# Antibody Fv Design Against a Bacterial 2Fe-2S Ferredoxin

Target, a bacterial 2Fe-2S ferredoxin: MPHIKFLNNGEESCIHADTGSTVMSVATMNNVNGIVAECGGGCSCATCHVYVEGGWFDKLEPAAPEELELLEFLEGVQPNSRLSCQIAMDTELDGLTVSVPPQQG

Starting Fv, with heavy chain (HC) and light chain (LC) each numbered sequentially: VH: EVQLQESGPSLVKPSQTLSLTCSVTGVSDNIYRRNWIRKFPGNKFEYMGYIRYDGDIYYNPSLKSRISFTRDTSKNQFYLKLNSVTTEDTATYYCAIKGLRIWGAGTTVTVSS VL: DVVMTQSPVSLPVSLGDQASISCRSSQSVLDSKGNAGLHWFLQKPGQSPKLLIYKVSNRLSGVPDRFSGSGSGTDFTFKISRVEAEDLGVYFCFQYPVDSMTFGGGTKLEIK

Folding the sequences together gives this model.
Amino acid sequence: MPHIKFLNNGEESCIHADTGSTVMSVATMNNVNGIVAECGGGCSCATCHVYVEGGWFDKLEPAAPEELELLEFLEGVQPNSRLSCQIAMDTELDGLTVSVPPQQG
Amino acid sequence: EVQLQESGPSLVKPSQTLSLTCSVTGVSDNIYRRNWIRKFPGNKFEYMGYIRYDGDIYYNPSLKSRISFTRDTSKNQFYLKLNSVTTEDTATYYCAIKGLRIWGAGTTVTVSS
Amino acid sequence: DVVMTQSPVSLPVSLGDQASISCRSSQSVLDSKGNAGLHWFLQKPGQSPKLLIYKVSNRLSGVPDRFSGSGSGTDFTFKISRVEAEDLGVYFCFQYPVDSMTFGGGTKLEIK
Repeated sequence: MPHIKFLNNGEESCIHADTGSTVMSVATMNNVNGIVAECGGGCSCATCHVYVEGGWFDKLEPAAPEELELLEFLEGVQPNSRLSCQIAMDTELDGLTVSVPPQQG
Repeated sequence: EVQLQESGPSLVKPSQTLSLTCSVTGVSDNIYRRNWIRKFPGNKFEYMGYIRYDGDIYYNPSLKSRISFTRDTSKNQFYLKLNSVTTEDTATYYCAIKGLRIWGAGTTVTVSS
Repeated sequence: DVVMTQSPVSLPVSLGDQASISCRSSQSVLDSKGNAGLHWFLQKPGQSPKLLIYKVSNRLSGVPDRFSGSGSGTDFTFKISRVEAEDLGVYFCFQYPVDSMTFGGGTKLEIK
């Protein structure tokens, strides 16, 4: 069963994630602070912003054009920014590490 | 603070090339599209296109034969060239970033002989 | 090309009135996920345009909740629940990413 590491304000949470679950859904079901998810993962708002850490960014499926557009509306966007609602877990992503931005939106 | 400032000539003769510079300050790392937009007399906007940090470029099809975008990351600048201008290219030219949330003040360019 | 048609061209209101602005596209502006790339801007006299609402209904941080957007497909509406003096100016819709990126012709909100 794959795991996700959430880095938030100097603390690390390592959480089990079912294959097919999004990083956002795992975070919200486990009360990870700072991921708001107002739109519920519909890719129509940007309250699930994370930074993908380490070499993990290049292992993800590239962000779809719709995700890239939404990311441009956010504060604090970096080259390793993704919307966590658009990252689906599988066994190849075991150990995926993301950090929570200090602010959403 | 993120700030954008357009610079270039205020008067260009027909058939010449219009060259504009957008200078960006207050951003240390920026993946945002770097956009050009113009506003004609009569309050009509035209989106001209963008250049992105990874080299992706979009040109408005109505301009594609005459327009080019470049950038200089070391100066935090990006550039518009519009060839073969006519009086119909008279407009206020804006640059914008961050999903069109941050705009420059605009620079008015008149094309007149 | 996608043509964006705004109505009305001019909208006289009294302070405190509700205002409603329509934007219609010549073809669907839905992306592959079924979301519309339809945005709303305000340009006040002597100022640069200001984005208020992105992707139909999302207010930017700092935009008052009296501003709202709705619609789908080809028909979009921007509303102000109670017009204030600072709301005056020209409102534009802007569509992306279908065919080309285009602005509507603008709606001037003015006191009368």

All structures and effects on binding are computed estimates that have not been tested by experiment.

## 1. HC R33A and HC D54Y

The starting Fv is the first parent sequence. HC R33, in CDR-H1, forms a salt bridge with target E69 and lies against target E72, to which its backbone hydrogen-bonds. HC D54, in CDR-H2, has no lasting target contact.

The interface after both substitutions is predicted to be less stable. The variant cannot be placed reliably on the target, so neither substitution can be singled out. The parent sequence is kept.

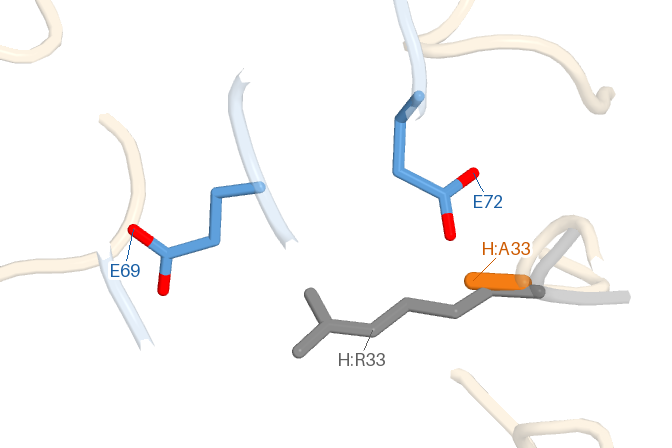
HC R33A beside target E69 and E72, with the old side chain in gray, the new one in orange and target residues in blue. Each close-up shows one of several predicted models, with close polar atoms joined by dashes; the description keeps to bonds found in a majority of the models.

## 2. HC I31L, HC D54Y and HC K98R

HC I31 rests against target V77, Q78 and P79, HC D54 makes no steady contact, and HC K98, in CDR-H3, forms a salt bridge with target E75.

For this variant, predicted binding is lower, and the parent stays. No dependable bound structure emerges. HC D54Y is common to both variants so far, which makes it a suspect, although it is never tested alone.

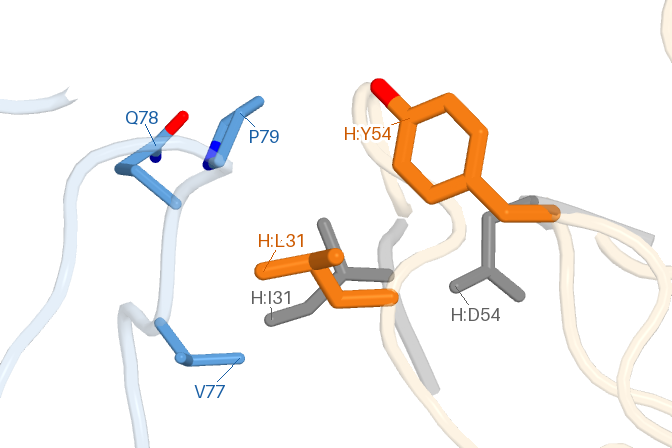
HC I31L and HC D54Y, with target V77, Q78 and P79.

## 3. LC N35R and LC Y96D

LC N35, in CDR-L1, hydrogen-bonds to the backbone of target G42 and C43 and touches S44. LC Y96, in CDR-L3, lies against target E69.

As a result of these substitutions, predicted affinity falls, and the parent is retained. The binding geometry is uncertain. Arginine may be too long for a site so near the target backbone, while aspartate could repel target E69.

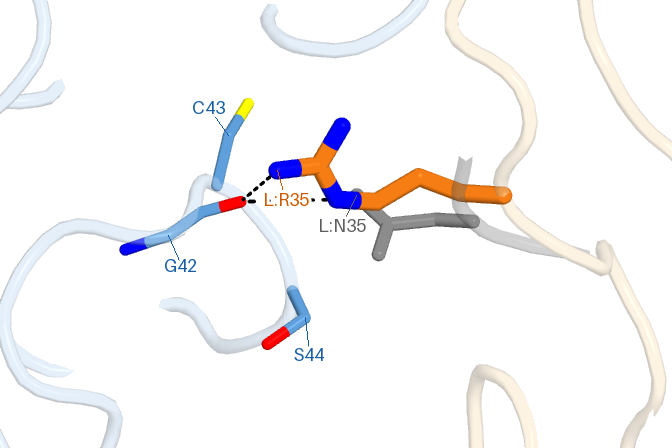
LC N35R beside target G42, C43 and S44.

## 4. HC D29G, HC G99R and LC D31V

HC D29 grazes target P79, and HC G99 shares a backbone-to-backbone hydrogen bond with target E72. LC D31 sits against target E66, bringing like charges together.

If we introduce all three, we expect looser binding, so the parent stands. The model finds no convincing placement. Removing a like-charge pair seems sensible, but any benefit may be outweighed by fitting arginine where the two backbones meet.

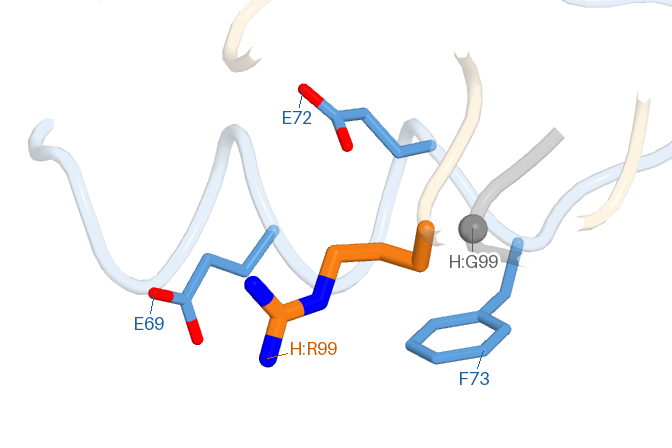
HC G99R with target E69, E72 and F73.

## 5. HC I57T, LC G37M and LC Y96S

Neither HC I57, in CDR-H2, nor LC G37, in CDR-L1, has a steady target contact. LC Y96 leans on target E69.

In the model, this combination looks like an improvement, and it becomes the parent sequence. LC M37 now reaches target E69 and LC S96 hydrogen-bonds to it, while HC T57 remains out of contact. Methionine plausibly fills space along the glutamate's carbon chain as serine satisfies its polar end, though the credit cannot be divided. Nearby, LC N35 loses its bond to target G42, and LC K55 gains one to the backbone of target S44.

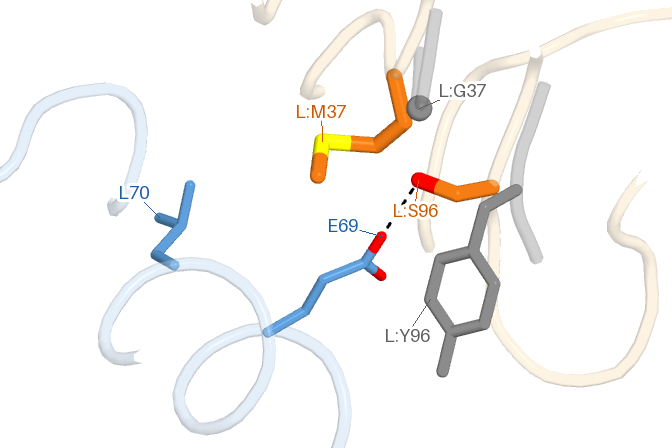
LC Y96S and LC G37M with target E69 and L70.

## 6. HC Y32H, HC Y53T and LC N35Y

HC Y32 contacts target E72 and V77 and hydrogen-bonds to the backbone of L74. HC Y53 only brushes target P79. LC N35 bonds to the backbone of target C43 and S44.

The interface after these substitutions is predicted to be far less stable, and the parent is kept. No reliable complex is obtained. Histidine may lack the reach of tyrosine at HC 32, and a bulky ring at LC 35 may crowd the target loop.

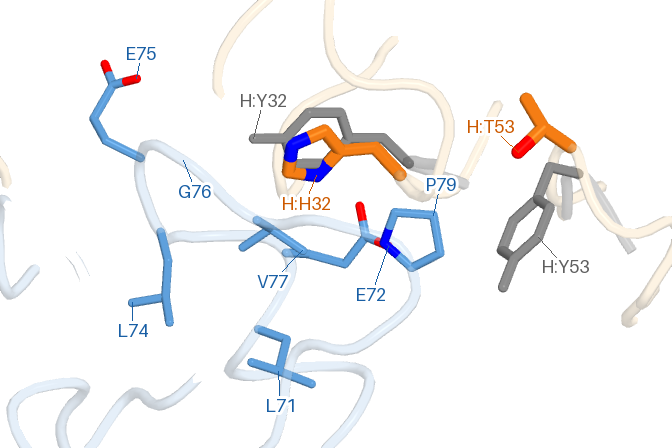
HC Y32H and HC Y53T near target residues including E72, L74, V77 and P79.

## 7. HC K98R, LC N35R and LC Y54H

HC K98 pairs with target E75, LC N35 bonds to the backbone of target C43 and S44, and the framework residue LC Y54 lies against target F73.

For this variant, predicted binding is much lower, so the parent remains. Its position on the target is unresolved. Enlarging LC 35 again accompanies a loss, and the smaller, more polar histidine may also be a poor partner for target F73.

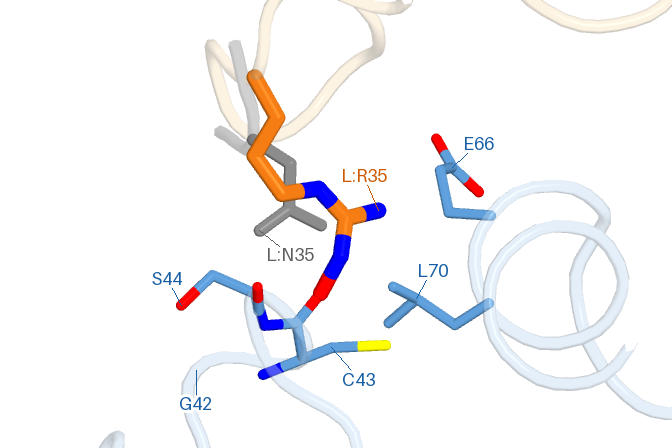
LC N35R with target G42, C43, S44, E66 and L70.

## 8. HC R33N, LC D31Y and LC N35I

HC R33 touches target E69 and E72, with a backbone hydrogen bond to the latter. LC D31 contacts target E66, and LC N35 bonds to the backbone of target C43 and S44.

With these substitutions, some predicted affinity is lost, and the parent is unchanged. HC N33 keeps only the E72 interactions, and LC Y31 still meets E66. LC I35 touches target C43 and E66, but its side chain cannot hydrogen-bond, which may contribute to the decline. The salt bridge from HC K98 to target E75 also disappears.

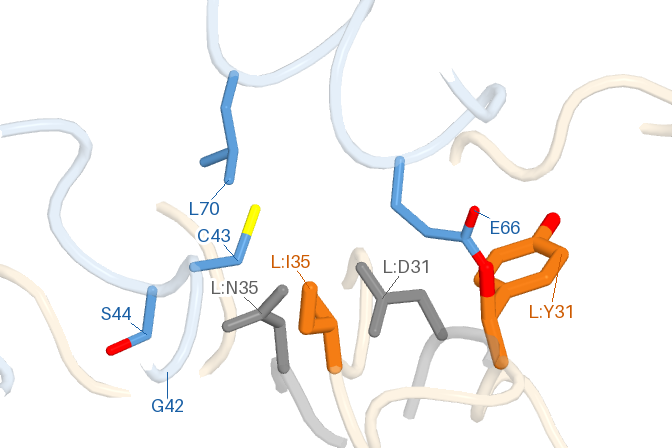
LC N35I and LC D31Y with target G42, C43, S44, E66 and L70.

## 9. LC K33T, LC N35K and LC M37K

All three sites lie in CDR-L1. LC K33 contacts target C43 and E66 and hydrogen-bonds to Q86. LC N35 bonds to the backbone of target C43 and S44, and LC M37 rests on target E69.

If we make these changes, we expect much looser binding, and the parent is retained. The model gives no trustworthy arrangement. Lysines might seem suited to an acidic surface, but shape may matter more than charge here, and threonine may be too short to reach target Q86.

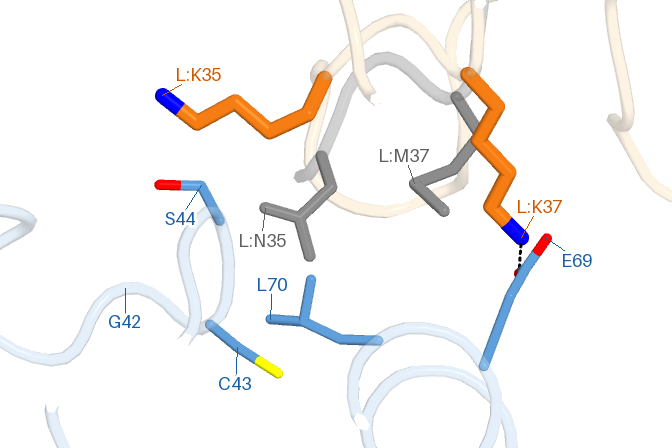
LC N35K and LC M37K with target G42, C43, S44, E69 and L70.

## 10. HC D29E, HC Y53S and LC K55G

HC D29 and HC Y53 make glancing contacts with target V77 and P79, respectively. LC K55, in CDR-L2, touches target S44 and L70 and hydrogen-bonds to the S44 backbone.

When modeled, this variant looks like a weaker binder, so the parent stays. HC E29 and HC S53 are out of contact, and LC G55 only skims target S44. Removing the lysine side chain is a plausible cause, although HC I31 also loses target V77 and Q78. New contacts with target F73 and L70 apparently do not compensate.

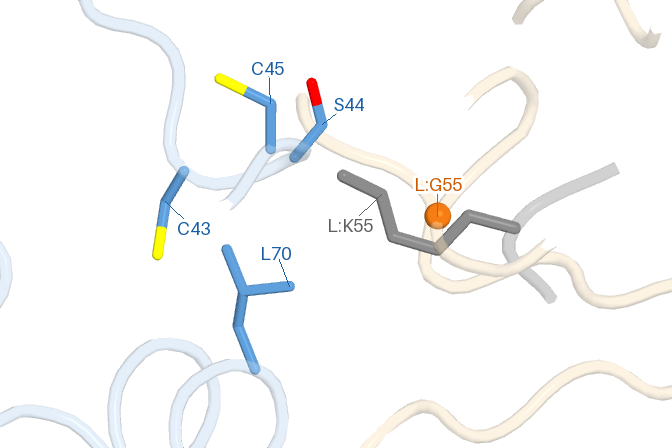
LC K55G with target C43, S44, C45 and L70.

## 11. HC R33Y, HC R52H and LC Y54F

HC R33 contacts target E69 and E72, HC R52 in CDR-H2 grazes target L68, and LC Y54 meets target F73.

The interface after these substitutions is predicted to be less stable, and the parent is kept. HC Y33 and HC H52 both settle against target L68, the backbone bond to E72 persists, and LC F54 preserves the F73 contact. HC Y32 loses its bond to target L74, but the contacts do not clearly explain the result.

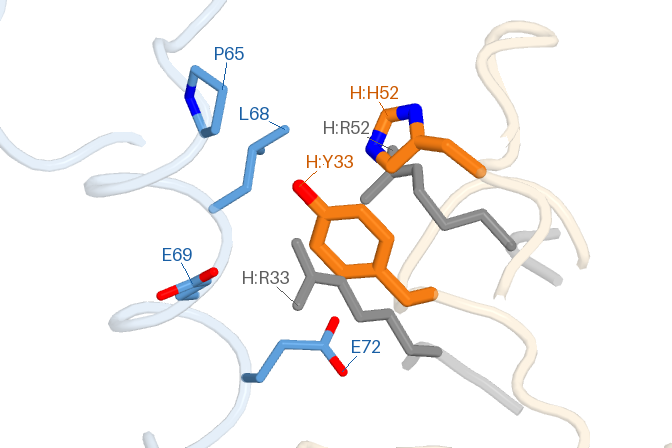
HC R33Y and HC R52H with target P65, L68, E69 and E72.

## 12. HC R101K and LC P97Q

HC R101, in CDR-H3, hydrogen-bonds to the backbone of target E72 and L74, lies against F73 and forms a salt bridge with E75. LC P97 lightly touches target E69.

For this pair, predicted binding is lower, and the parent stands. HC K101 keeps the salt bridge and F73 contact, but bonds to the F73 backbone in place of E72 and L74. LC Q97 makes no steady contact. Arginine's broad guanidinium group probably bridges the backbone carbonyls better than lysine's amine, though losing the rigid proline could also matter.

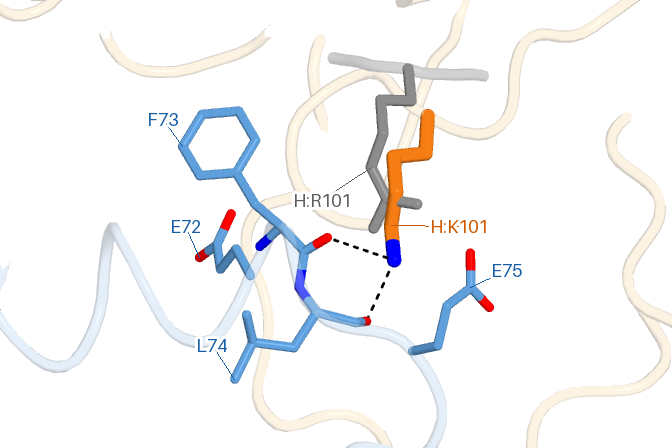
HC R101K with target E72, F73, L74 and E75.

## 13. HC R52K and LC Y54L

HC R52 has a marginal contact with target L68, while LC Y54 sits against target F73.

As a result of these substitutions, predicted affinity drops sharply, and the parent remains. No credible bound structure is found. Leucine may be unable to replace a flat ring against F73, but an effect of HC R52K cannot be excluded.

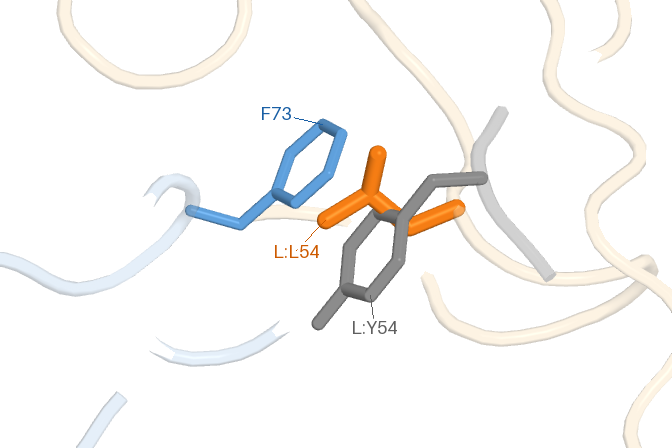
LC Y54L beside target F73.

## 14. HC I31L, HC G99A and LC K33L

HC I31 contacts target V77, Q78 and P79, and the HC G99 backbone bonds to target E72. LC K33 touches target C43 and E66 and hydrogen-bonds to Q86.

If we introduce these three, we expect tighter binding, and the variant becomes the parent sequence. HC A99 keeps the backbone bond and adds contact with target E72 and F73, suggesting room for a methyl group. LC L33 lies against target E66 and Q86, so nonpolar contact seems able to replace the hydrogen bond. HC L31 retains only target V77.

The group succeeds even though HC K98 loses its salt bridge to target E75 and HC Y32 its bond to target L74. HC R33 meanwhile gains a salt bridge with target E72.

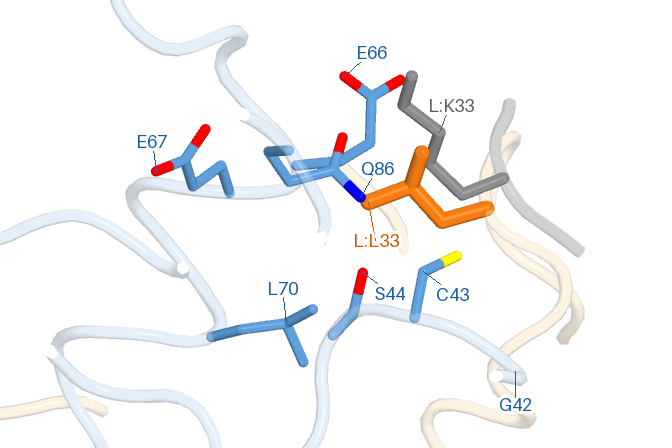
LC K33L among target residues including C43, E66, L70 and Q86.

## 15. HC R33A and HC Y53Q

HC R33 now forms salt bridges with target E69 and E72, besides its backbone bond to E72. HC Y53 has no steady contact.

In the model, this pair looks like an upgrade, and it is carried forward as the parent sequence. HC A33 keeps only the backbone bond, HC Q53 remains out of contact, and HC R52 settles against target L68. The salt bridges appear dispensable here, and a smaller side chain may let the neighboring loop approach. HC R33A also appears in the less favorable variant 1, so its effect may depend on the accompanying substitutions.

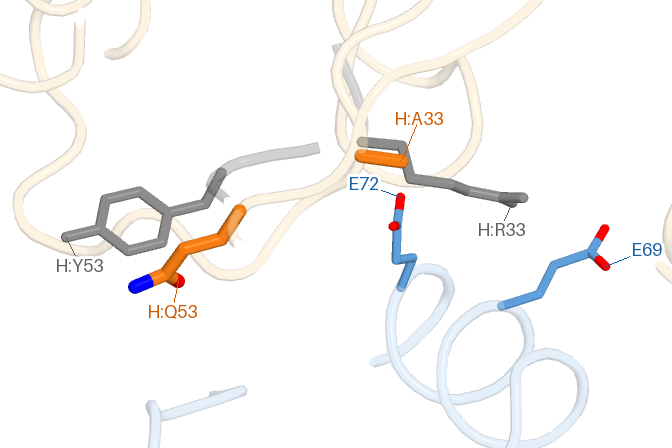
HC R33A and HC Y53Q with target E69 and E72.

## 16. HC R34Q, HC D56E and HC K98R

HC R34 and HC D56 have no lasting target contacts, and HC K98 now just brushes target E72.

The interface after these substitutions is predicted to be less stable, so the parent is kept. HC Q34 and HC E56 stay out of contact, and HC R98 likewise only brushes target E72. The contacts do not explain the loss.

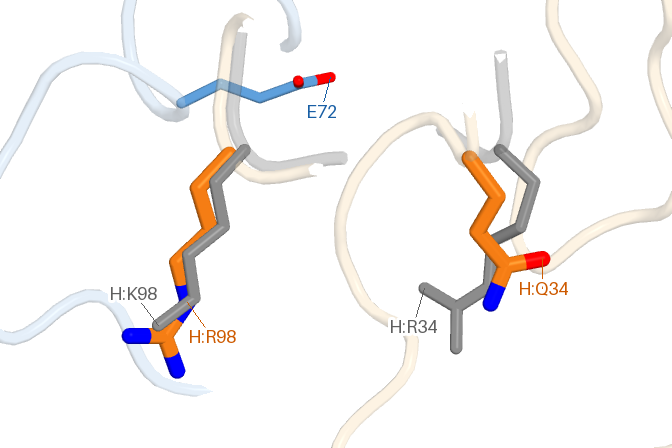
HC K98R and HC R34Q with target E72.

## 17. HC L31I, HC Y32K and LC L33M

In the current parent, HC L31 touches target V77 and Q78, HC Y32 lies against target E72, and LC L33 contacts target C43, E66 and Q86.

For this variant, predicted binding is far lower, and the parent is retained. HC I31 loses V77 and Q78 and merely grazes E72. HC K32 contacts target E72 and bonds to it through the backbone, without a salt bridge. LC M33 exchanges target C43 for L70, and HC R52 leaves target L68. Losing the tyrosine ring may unsettle CDR-H1, although no variant isolates that change.

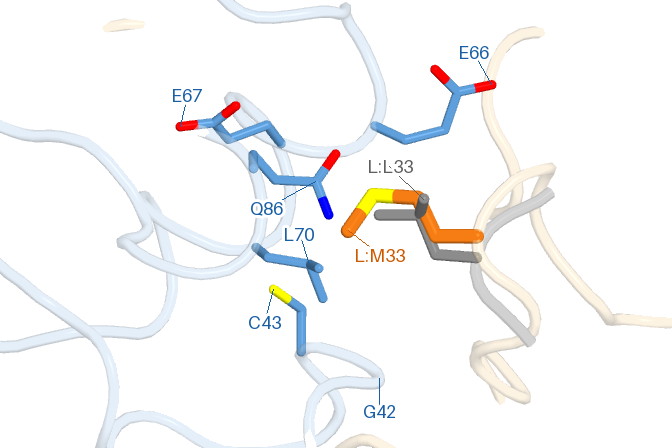
LC L33M among target residues including C43, E66, L70 and Q86.

## What the predictions favor

The best design is variant 15, which carries HC I31L, R33A, Y53Q, I57T and G99A with LC K33L, G37M and Y96S. It is predicted to bind far better than the starting Fv, with moderate confidence in the modeled interface.

Final sequence: VH: EVQLQESGPSLVKPSQTLSLTCSVTGVSDNLYARNWIRKFPGNKFEYMGYIRQDGDTYYNPSLKSRISFTRDTSKNQFYLKLNSVTTEDTATYYCAIKALRIWGAGTTVTVSS VL: DVVMTQSPVSLPVSLGDQASISCRSSQSVLDSLGNAMLHWFLQKPGQSPKLLIYKVSNRLSGVPDRFSGSGSGTDFTFKISRVEAEDLGVYFCFQSPVDSMTFGGGTKLEIK

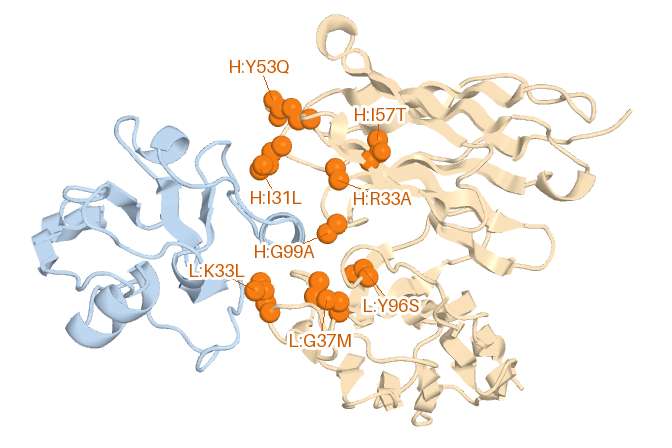
The final complex, with the target in pale blue, the Fv in pale orange and side chains that differ from the start as orange spheres.

The interface centers on target P65 through E75, an acidic, largely helical stretch with exposed hydrophobic residues. At its E72 to E75 end, the predictions favor arginine at HC 101, combining backbone hydrogen bonds with a salt bridge. Alanines at HC 33 and HC 99 bond to target E72 through their backbones, with tyrosine at HC 32 alongside. Target F73 is met by LC H39, LC L51 and LC 54, where tyrosine is preferred.

Toward the other end, the favored design places leucine at LC 33 against target C43, E66 and Q86, and methionine at LC 37 against target E69 and L70. Serines at LC 32 and LC 96 hydrogen-bond to target E66 and E69. LC N35 and LC K55, both finally touching target L70, are best retained.

The predictions discourage larger or nonpolar residues at LC 35, arginine at HC 98 or HC 99, and replacement of HC Y32 or LC Y54, though all this evidence comes from combined substitutions. Despite the target's acidity, they favor close fit and well-placed hydrogen bonds over added positive charge.